# Shaping a minibinder against a phage tail tape measure protein

A lone tyrosine supplies the only aromatic side chain in this site, a largely helical surface rich in leucine, valine and methionine. The target is a phage tail tape measure protein from Enterococcus faecium, possibly just one domain of it.

Target sequence: ASESAEGMKYLAMAGFKTNQIIASMPGLLDLAKAGATDLGATSDIASDILSGFGMKPEQMSRVSDVLTATFTTANTNLTMLGETMKYVAPVARQAGMSLEETAAMAGLLGNVGINSSQAGTTLRAMVSRLAAPTGAAAKT

Starting minibinder sequence: SSEEAKEVAEDAIEVGEELTEEVKNGASKERRKAAMRFLVLMLILAAIIRNLGDPKLAKVLKRLEKAAKNLKKALKAAQ

Computed backbone of the complex, before any changes:
């Protein structure tokens, strides 16, 4: 209860209206629980990512869902993922990357400690995918 | 592991340097967009390595950050 009030206070200070806070809280609570991180810190992370991508408060459930999906399926944690996403969001936005694409890349890169040959293959696949919208990588 | 992180960073540096040269040599708009997306990858990787705080990775982190900076500069100049 006091943790929920702390998260609500943070969102209000970030400019969220009451209805936006109420709509945001279920996803943020689930994210905080899954990430073993207090709701205030979780709300701070999610809000900064939202702002960095230029997303409106109504999209907070999208942010919380993406972050939850990413760190529960990747070898990372909420704090590390959150700080990474916050750090790169303005550049990713400028590059035309969605929140989802950026989070997928961050999750994939967080997993690269498993095997060096897989890491190299993953990077080359990413470069090939990023380069190939016109088929430019294919020789004729 | 720190060795795996080092190898991934070295691969990213190599690709980033290749993209930097392509951008300097007049890469298409589509290729520059792809290079910008790769820059995001390099920045994410640098952030991950920095957060590890592993002294064995300090040298490769500096190289990665320099390679990312060079690519960013090339992309800015091409716009």
């Amino acid at each position: 209860a006091s943790e929920s009030a702390e998260g609500m206070k943070y969102l209000a200070m970030a400019g969220f209206k009451t209805n936006q806070i109420i709509a945001s809280m279920p996803g943020l609570l689930d994210l905080a629980k899954a990430g073993a991180t207090d709701l205030g810190a979780t709300s701070d992370i999610a809000s900064d990512i939202l702002s960095g991508f230029g997303m409106k408060p109504e999209q907070m459930s999208r942010v919380s869902d993406v972050l939850t999906a990413t760190f529960t399926t990747a070898n990372t944690n909420l704090t590390m993922l959150g700080e990474t996403m916050k750090y790169v969001a303005p550049v990713a936005r400028q590059a035309g990357m969605s929140l989802e694409e950026t989070a997928a890349m961050a999750g994939l890169l967080g997993n690269v400690g498993i095997n060096s040959s897989q890491a190299g293959t993953t990077l080359r696949a990413m470069v090939s995918r990023l380069a190939a919208p016109t088929g430019a990588a294919a020789k004729t | 592991s720190s060795e795996e992180a080092k190898e991934v960073a070295e691969d990213a540096i190599e690709v980033g340097e290749e993209l930097t040269e392509e951008v300097k040599n007049g890469a298409s708009k589509e290729r520059r967009k792809a290079a910008m997306r790769f820059l995001v990858l390099m920045l994410i990787l640098a952030a991950i390595i920095r957060n590890l705080g592993d002294p064995k990775l300090a040298k490769v982190l500096k190289r990665l950050e320099k390679a990312a900076k060079n690519l960013k500069k090339a992309l800015k100049a091409a716009q």

The structures and binding effects here are all computed estimates, and experiments would be needed to confirm them.

The binder's second helix lies along a hydrophobic stretch beside that tyrosine, the target's Tyr87, while its first helix approaches the target's Ser116, Leu123 and Val127. Each round mutates the binder and compares it with the reference, the best design so far.

## Round 1: Leu41→Ile

With Leu41→Ile, is binding to the target tightened or loosened?

Seemingly neither, by prediction. Leu41, on the binder's second helix, rests against the target's Met105. Isoleucine keeps that contact and adds Leu109 and Met126, but the binder's Ser1 loses a backbone hydrogen bond to the target's Gly113. This greasy patch appears to accept either isomer, and the starting design remains the reference.

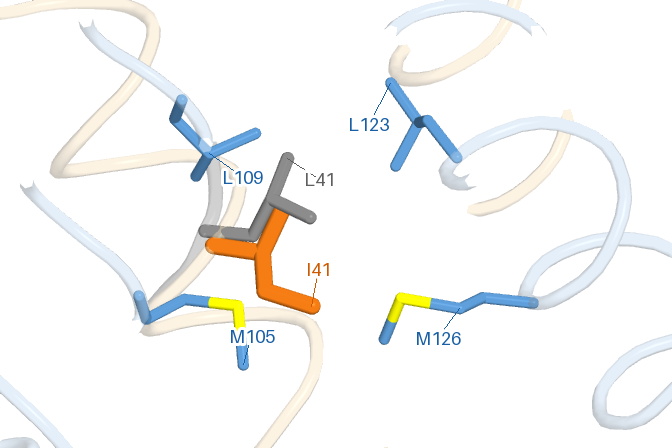
Leu41→Ile near Met105, Leu109 and Met126, with the old side chain gray, the new one orange and target residues blue. Throughout, dashed lines are the polar contacts of just the one model drawn; the discussion ignores those that don't recur across predictions.

## Round 2: Ala34→Arg/Met36→Leu

What would you expect if Ala34→Arg/Met36→Leu were applied to the binder?

Expect stronger binding, probably. On the second helix, Ala34 only grazes the target's Leu130, whereas the longer arginine leans on Pro133 in a target loop. Leu36 keeps methionine's contacts with the target's Gln94 and Ala95 and adds Val91. Either gain in nonpolar contact could be responsible, and both mutations enter the reference.

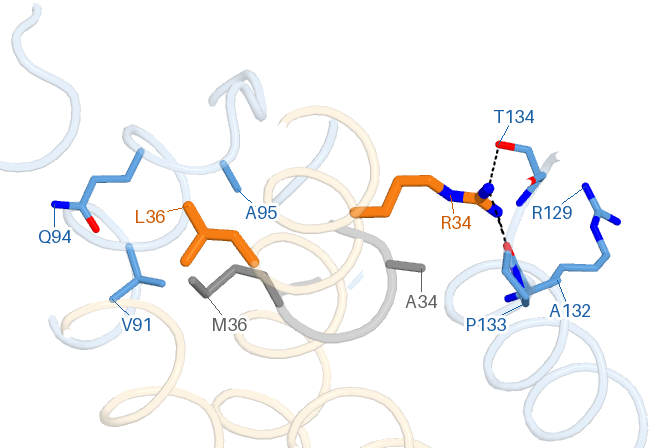
Ala34→Arg/Met36→Leu with the target's Val91, Gln94, Ala95 and Pro133.

## Round 3: Phe38→Gln

Should Phe38→Gln be considered a gain-of-binding variant?

No, the predicted effect is neutral. The second-helix phenylalanine covers the target's Val127, Leu130 and Ala131, while glutamine finds no lasting partner. Elsewhere, the binder's Asp11 gains a salt bridge to Arg124 and its Val40 reaches Val88, though its Arg37 loses a hydrogen bond to the Gly96 backbone. These shifts may offset the missing ring. The reference stands.

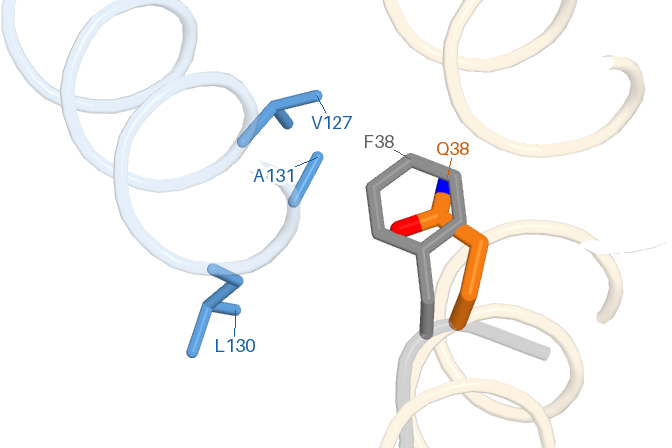
Phe38→Gln beside the target's Val127, Leu130 and Ala131.

## Round 4: Leu43→Glu/Ala47→Ile

With Leu43→Glu/Ala47→Ile, is binding tightened or loosened?

Loosened, according to the prediction. Leu43, on the second helix, nestles against the target's Tyr87, Val88 and Val91, which glutamate merely brushes. A turn further along, Ile47 keeps alanine's contact with Thr84 and adds Tyr87. Placing a charge on a nonpolar patch plausibly costs more than the added contact returns. The pair is dropped.

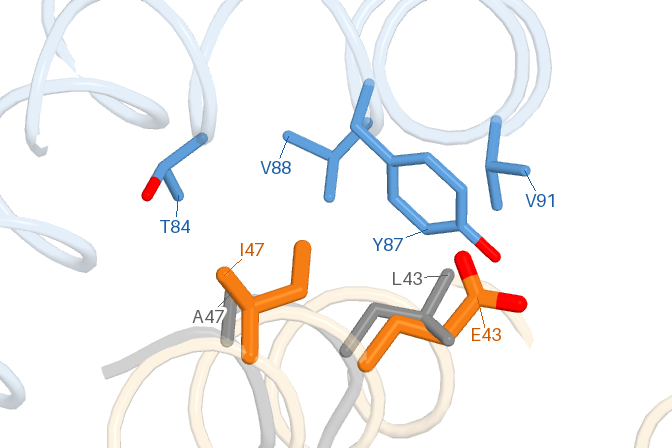
Leu43→Glu/Ala47→Ile facing the target's Thr84, Tyr87, Val88 and Val91.

## Round 5: Leu36→Ile/Val40→Ser/Leu43→Tyr

What would you expect from Leu36→Ile/Val40→Ser/Leu43→Tyr?

Expect much weaker binding, most likely. The binder can no longer be placed reliably, so the new contacts are unknown. In the reference, these residues surround the target's Val91, with Val40 also meeting Ala92 and Met97. Altered branching, a small polar group and a bulky ring could each disturb that fit. None is kept.

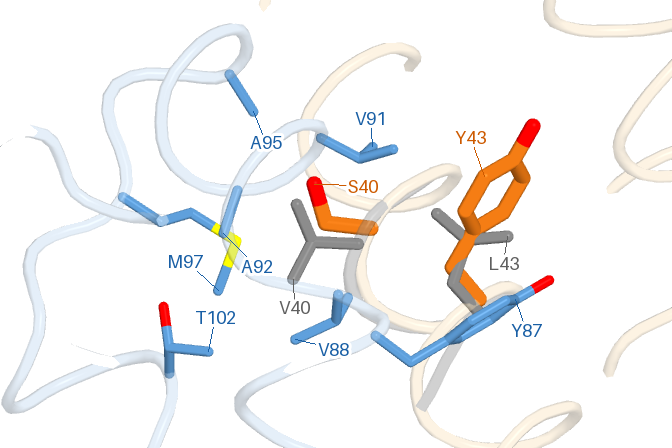
Val40→Ser/Leu43→Tyr with the target's Tyr87, Val91, Ala92 and Met97.

## Round 6: Arg31→Met/Leu41→Phe/Leu45→Ser

Should Arg31→Met/Leu41→Phe/Leu45→Ser count as a gain-of-binding variant?

No, it is predicted to lose binding. In this comparison Leu41 meets the target's Met105, Met126, Val127 and Leu130, and phenylalanine adds Leu109. Before and after, position 31 only skims Pro133 and position 45 only skims Leu109. These contacts do not explain the loss, although serine may weaken the second helix. The reference is unchanged.

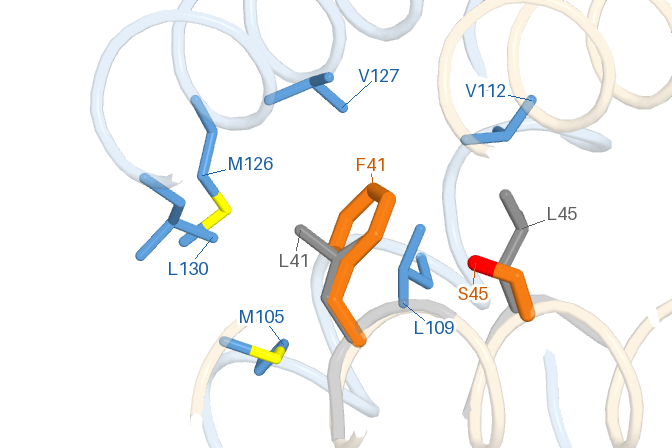
Leu41→Phe/Leu45→Ser near the target's Met105, Leu109, Met126, Val127 and Leu130.

## Round 7: Arg34→Ala/Leu43→Ile/Asn51→Tyr

With Arg34→Ala/Leu43→Ile/Asn51→Tyr, is binding tightened or loosened?

Neither, as modelled. Ala34 largely withdraws from the target's Pro133, and Ile43 holds Tyr87 and Val88 but releases Val91. Further along the second helix, Tyr51 keeps asparagine's contact with Met80 and adds Asn77. Gains and losses may cancel, and position 43 seems to tolerate another aliphatic residue. The set is not adopted.

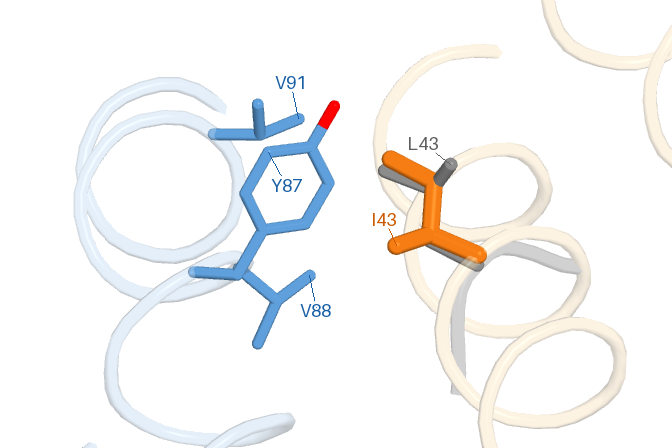
Leu43→Ile against the target's Tyr87, Val88 and Val91.

## Round 8: Leu43→Glu

What would you expect from Leu43→Glu alone?

Expect weaker binding. Glutamate still touches the target's Tyr87 but gives up leucine's contacts with Val88 and Val91, and the binder's Ala47 slips off Thr84. Valines offer a carboxylate nothing in exchange for the water it sheds, which probably explains this result and contributes to round 4. Leu43 stays.

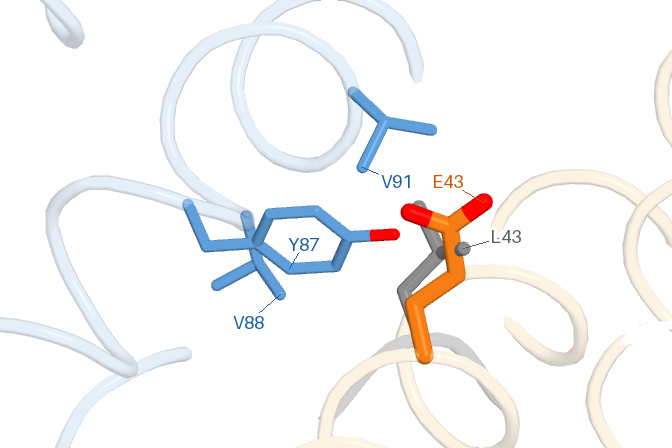
Leu43→Glu beside the target's Tyr87, Val88 and Val91.

## Round 9: Leu36→Ile

Is Leu36→Ile a gain-of-binding variant?

No, the prediction is a loss. Leucine fits against the target's Val91, Gln94 and Ala95, but with isoleucine no dependable bound arrangement emerges. Unlike leucine and the original methionine, isoleucine branches right beside the backbone, which may suit this helical position poorly. It may also account for part of round 5. Leu36 stays.

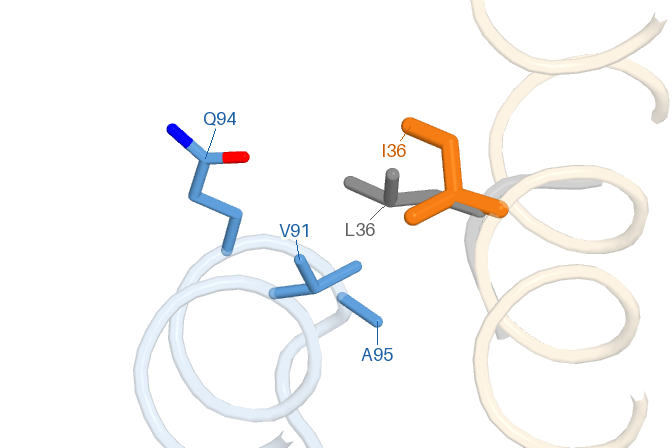
Leu36→Ile with the target's Val91, Gln94 and Ala95.

## Round 10: Phe38→Gln/Leu41→Phe/Ile48→Gln

With Phe38→Gln/Leu41→Phe/Ile48→Gln, is binding tightened or loosened?

Greatly tightened, by the look of the prediction. Phe41 adds the target's Leu109 to leucine's contacts with Met105, Met126, Val127 and Leu130, while Gln38 relinquishes the old ring's patch, just brushing Leu130. Gln48, further along the same helix, keeps isoleucine's contacts with Leu109 and Gly110, adds Val112, and hydrogen bonds to the backbone of Gly110 and Val112. The binder's Asp11 also pairs with Arg124.

Fuller hydrophobic packing and an amide that suits exposed backbone may work together. Gln38 was neutral alone and Phe41 appeared in a losing set, so no single mutation can claim the gain. All three enter the reference.

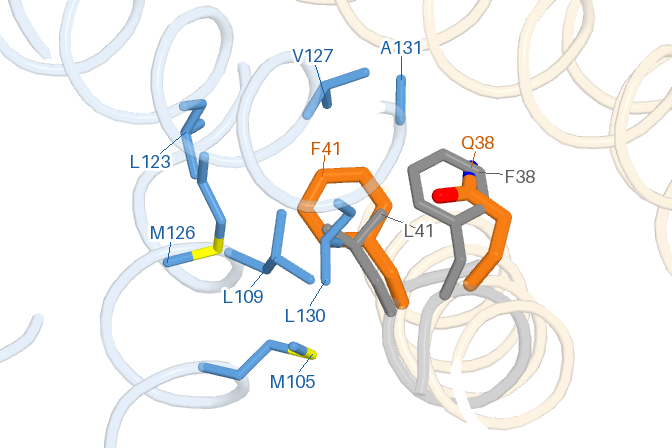
Phe38→Gln/Leu41→Phe among the target's Met105, Leu109, Met126, Val127 and Leu130.

## Round 11: Arg37→Val

What would you expect if Arg37→Val were applied?

Weaker binding is the likely result. Arg37, on the second helix, lies along the target's Met97 and forms a salt bridge with Glu101. Valine keeps Met97 and meets Val127, Leu130 and Ala131 as the binder shifts position. The new nonpolar contacts apparently cannot make up for the lost charge pair and altered seating. Arg37 stays.

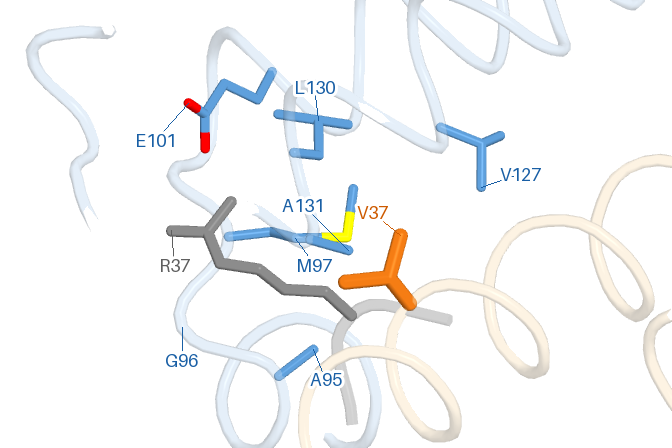
Arg37→Val with the target's Met97, Glu101, Val127, Leu130 and Ala131.

## Round 12: Glu7→Val/Leu45→Gln

Should Glu7→Val/Leu45→Gln be considered a gain-of-binding variant?

No, it is predicted to lose binding heavily, and its placement on the target is uncertain. In the reference, Glu7 on the first helix forms a salt bridge with the target's Arg124, while Leu45 covers Leu109 and Val112. Valine cannot pair with arginine and glutamine is a poorer hydrophobic partner, so either could be costly. Both are discarded.

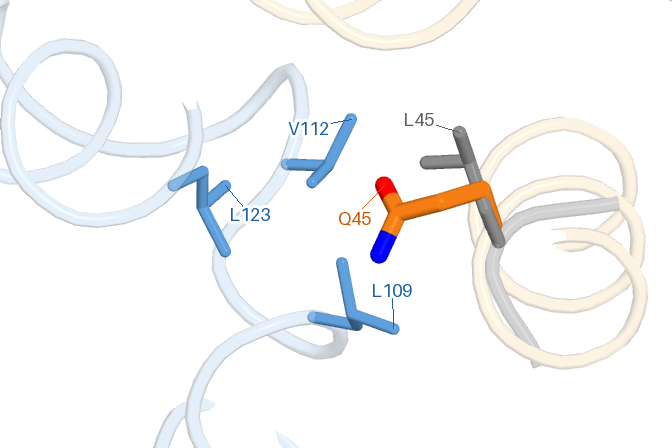
Leu45→Gln laid onto the earlier design's pose, near the target's Leu109, Val112 and Leu123.

## Round 13: Arg34→Gln/Leu39→Phe/Ile49→Gln

With Arg34→Gln/Leu39→Phe/Ile49→Gln, is binding tightened or loosened?

Sharply loosened, as computed. Arg34 now rests on the target's Leu130 and hydrogen bonds to its backbone, whereas glutamine hardly reaches it. Phe39 meets Val91, as leucine does. Gln49 turns a faint contact with Val112 into a hydrogen bond to its backbone, but the binder's Leu45 and Gln48 lose their packing there, and Phe41 loses Met126. The new bond seems insufficient compensation. The reference holds.

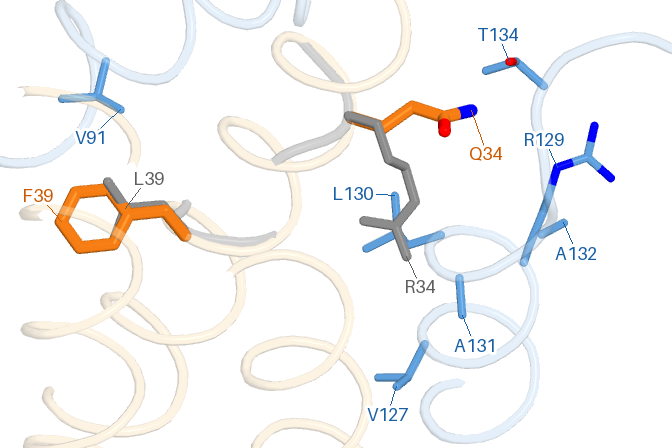
Arg34→Gln/Leu39→Phe near the target's Val91, Leu130 and Ala132.

## Round 14: Glu7→Asp/Arg31→Gln/Leu45→Ile

What would you expect from Glu7→Asp/Arg31→Gln/Leu45→Ile?

Expect far weaker binding, probably. Asp7 preserves the salt bridge to the target's Arg124, but Gln31 loses arginine's contact with Pro133, and Ile45 keeps Leu109 while leaving Val112. The binder's Phe41, Leu43 and Gln48 also shed contacts, suggesting that modest substitutions together unsettle the second helix's fit. None is carried forward.

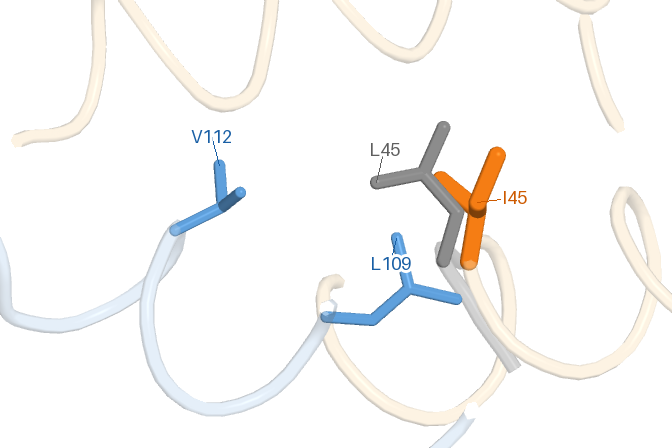
Leu45→Ile beside the target's Leu109 and Val112.

## Round 15: Ala47→Ile

Should Ala47→Ile be considered a gain-of-binding variant?

Yes, it gains binding in the prediction. Alanine scarcely reaches the target's Thr84, while isoleucine settles against both Thr84 and Tyr87, probably filling spare room beside the ring. On the first helix, Glu7 and Val15 also gain packing with the target's Arg124 and Val127, respectively. This supports glutamate as the liability in round 4. Ile47 joins the reference.

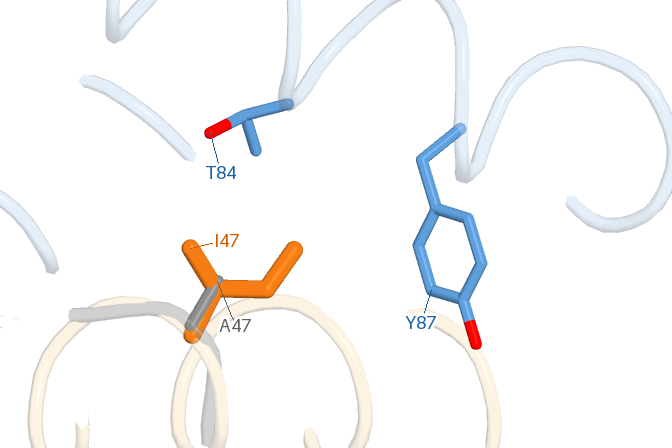
Ala47→Ile against the target's Thr84 and Tyr87.

## Round 16: Gln48→Tyr

With Gln48→Tyr, is binding tightened or loosened?

Loosened, the prediction suggests. Gln48 here lies against the target's Leu109 and Gly110. Tyrosine keeps both, adds Met80 and Ala106, and hydrogen bonds to Thr76 and the Ala106 backbone. The richer contacts do not explain the decline, though accommodating the ring may carry a cost. Gln48 stays.

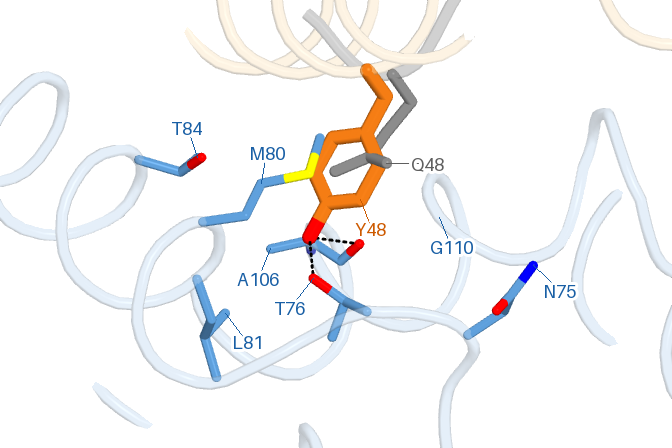
Gln48→Tyr among the target's Thr76, Met80, Ala106 and Gly110.

## Round 17: Leu36→Ile/Phe41→Leu/Leu45→Phe

What would you expect from Leu36→Ile/Phe41→Leu/Leu45→Phe?

Expect much weaker binding. Leu41 retains the target's Met105 and Val127 but loses phenylalanine's reach to Leu109, Leu123, Met126 and Leu130. Ile36 still meets Gln94 and Ala95, and Phe45 still meets Leu109. An underfilled patch at position 41 is a plausible cause, but Ile36 was unfavorable alone, so the blame cannot be divided. The reference is retained.

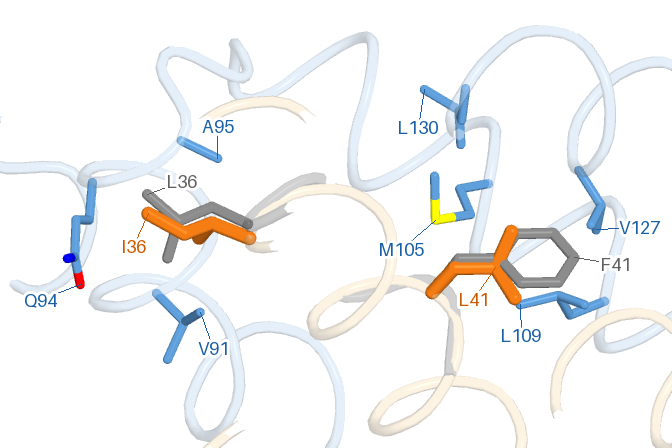
Leu36→Ile/Phe41→Leu with the target's Gln94, Ala95, Met105, Leu109, Val127 and Leu130.

## Round 18: Glu4→Phe/Glu7→Ile

Is Glu4→Phe/Glu7→Ile a gain-of-binding variant?

No, it is modelled as losing binding. On the first helix, Glu4 hydrogen bonds to the target's Ser116 and the Ser117 backbone, while phenylalanine lies against Ala119, Gly120 and Leu123 instead. Ile7 forfeits the Arg124 salt bridge and finds no replacement. This polar edge seems better served by glutamates, and both are kept.

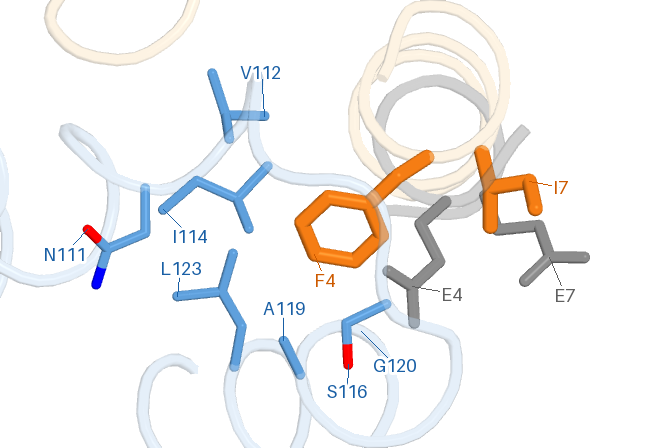
Glu4→Phe/Glu7→Ile near the target's Ser116, Ala119, Gly120 and Leu123.

## The resulting design

The best design comes from round 15 and carries Ala34→Arg/Met36→Leu/Phe38→Gln/Leu41→Phe/Ala47→Ile/Ile48→Gln. It is predicted to bind far better than the start, with a confidently modelled interface.

Final sequence: SSEEAKEVAEDAIEVGEELTEEVKNGASKERRKRALRQLVFMLILAIQIRNLGDPKLAKVLKRLEKAAKNLKKALKAAQ

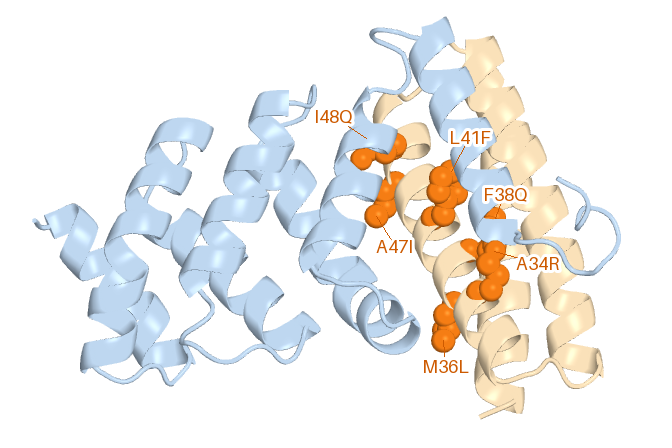
The final complex, with the target pale blue, the binder pale orange and side chains that differ from the start as orange spheres.

## What does this target want from a binder?

The predictions favor a hydrophobic face on the second helix. The binder's Leu36, Val40, Leu43, Ile44 and Ile47 line the target's surface from Thr84 to Met97, with isoleucine preferred over alanine beside Tyr87. Phe41 spans the patch around the target's Met105, Met126 and Leu130, and Leu45 covers Leu109. Every set that replaces Leu45 fares worse, though that position is never tested alone.

Around this face, the predictions favor polar side chains. The binder's Glu4 pairs with the target's Ser116, and Glu7 and Asp11 with Arg124. Arg31 and Arg34 reach the target's backbone from Leu130 to Ala132, and Gln48 sits by Gly110. Much of this evidence comes from combined mutations.

The clearest things to avoid, each predicted to weaken binding on its own, are isoleucine at binder position 36, valine at 37, glutamate at 43 and tyrosine at 48. As that tyrosine shows, extra contacts do not guarantee better predicted binding.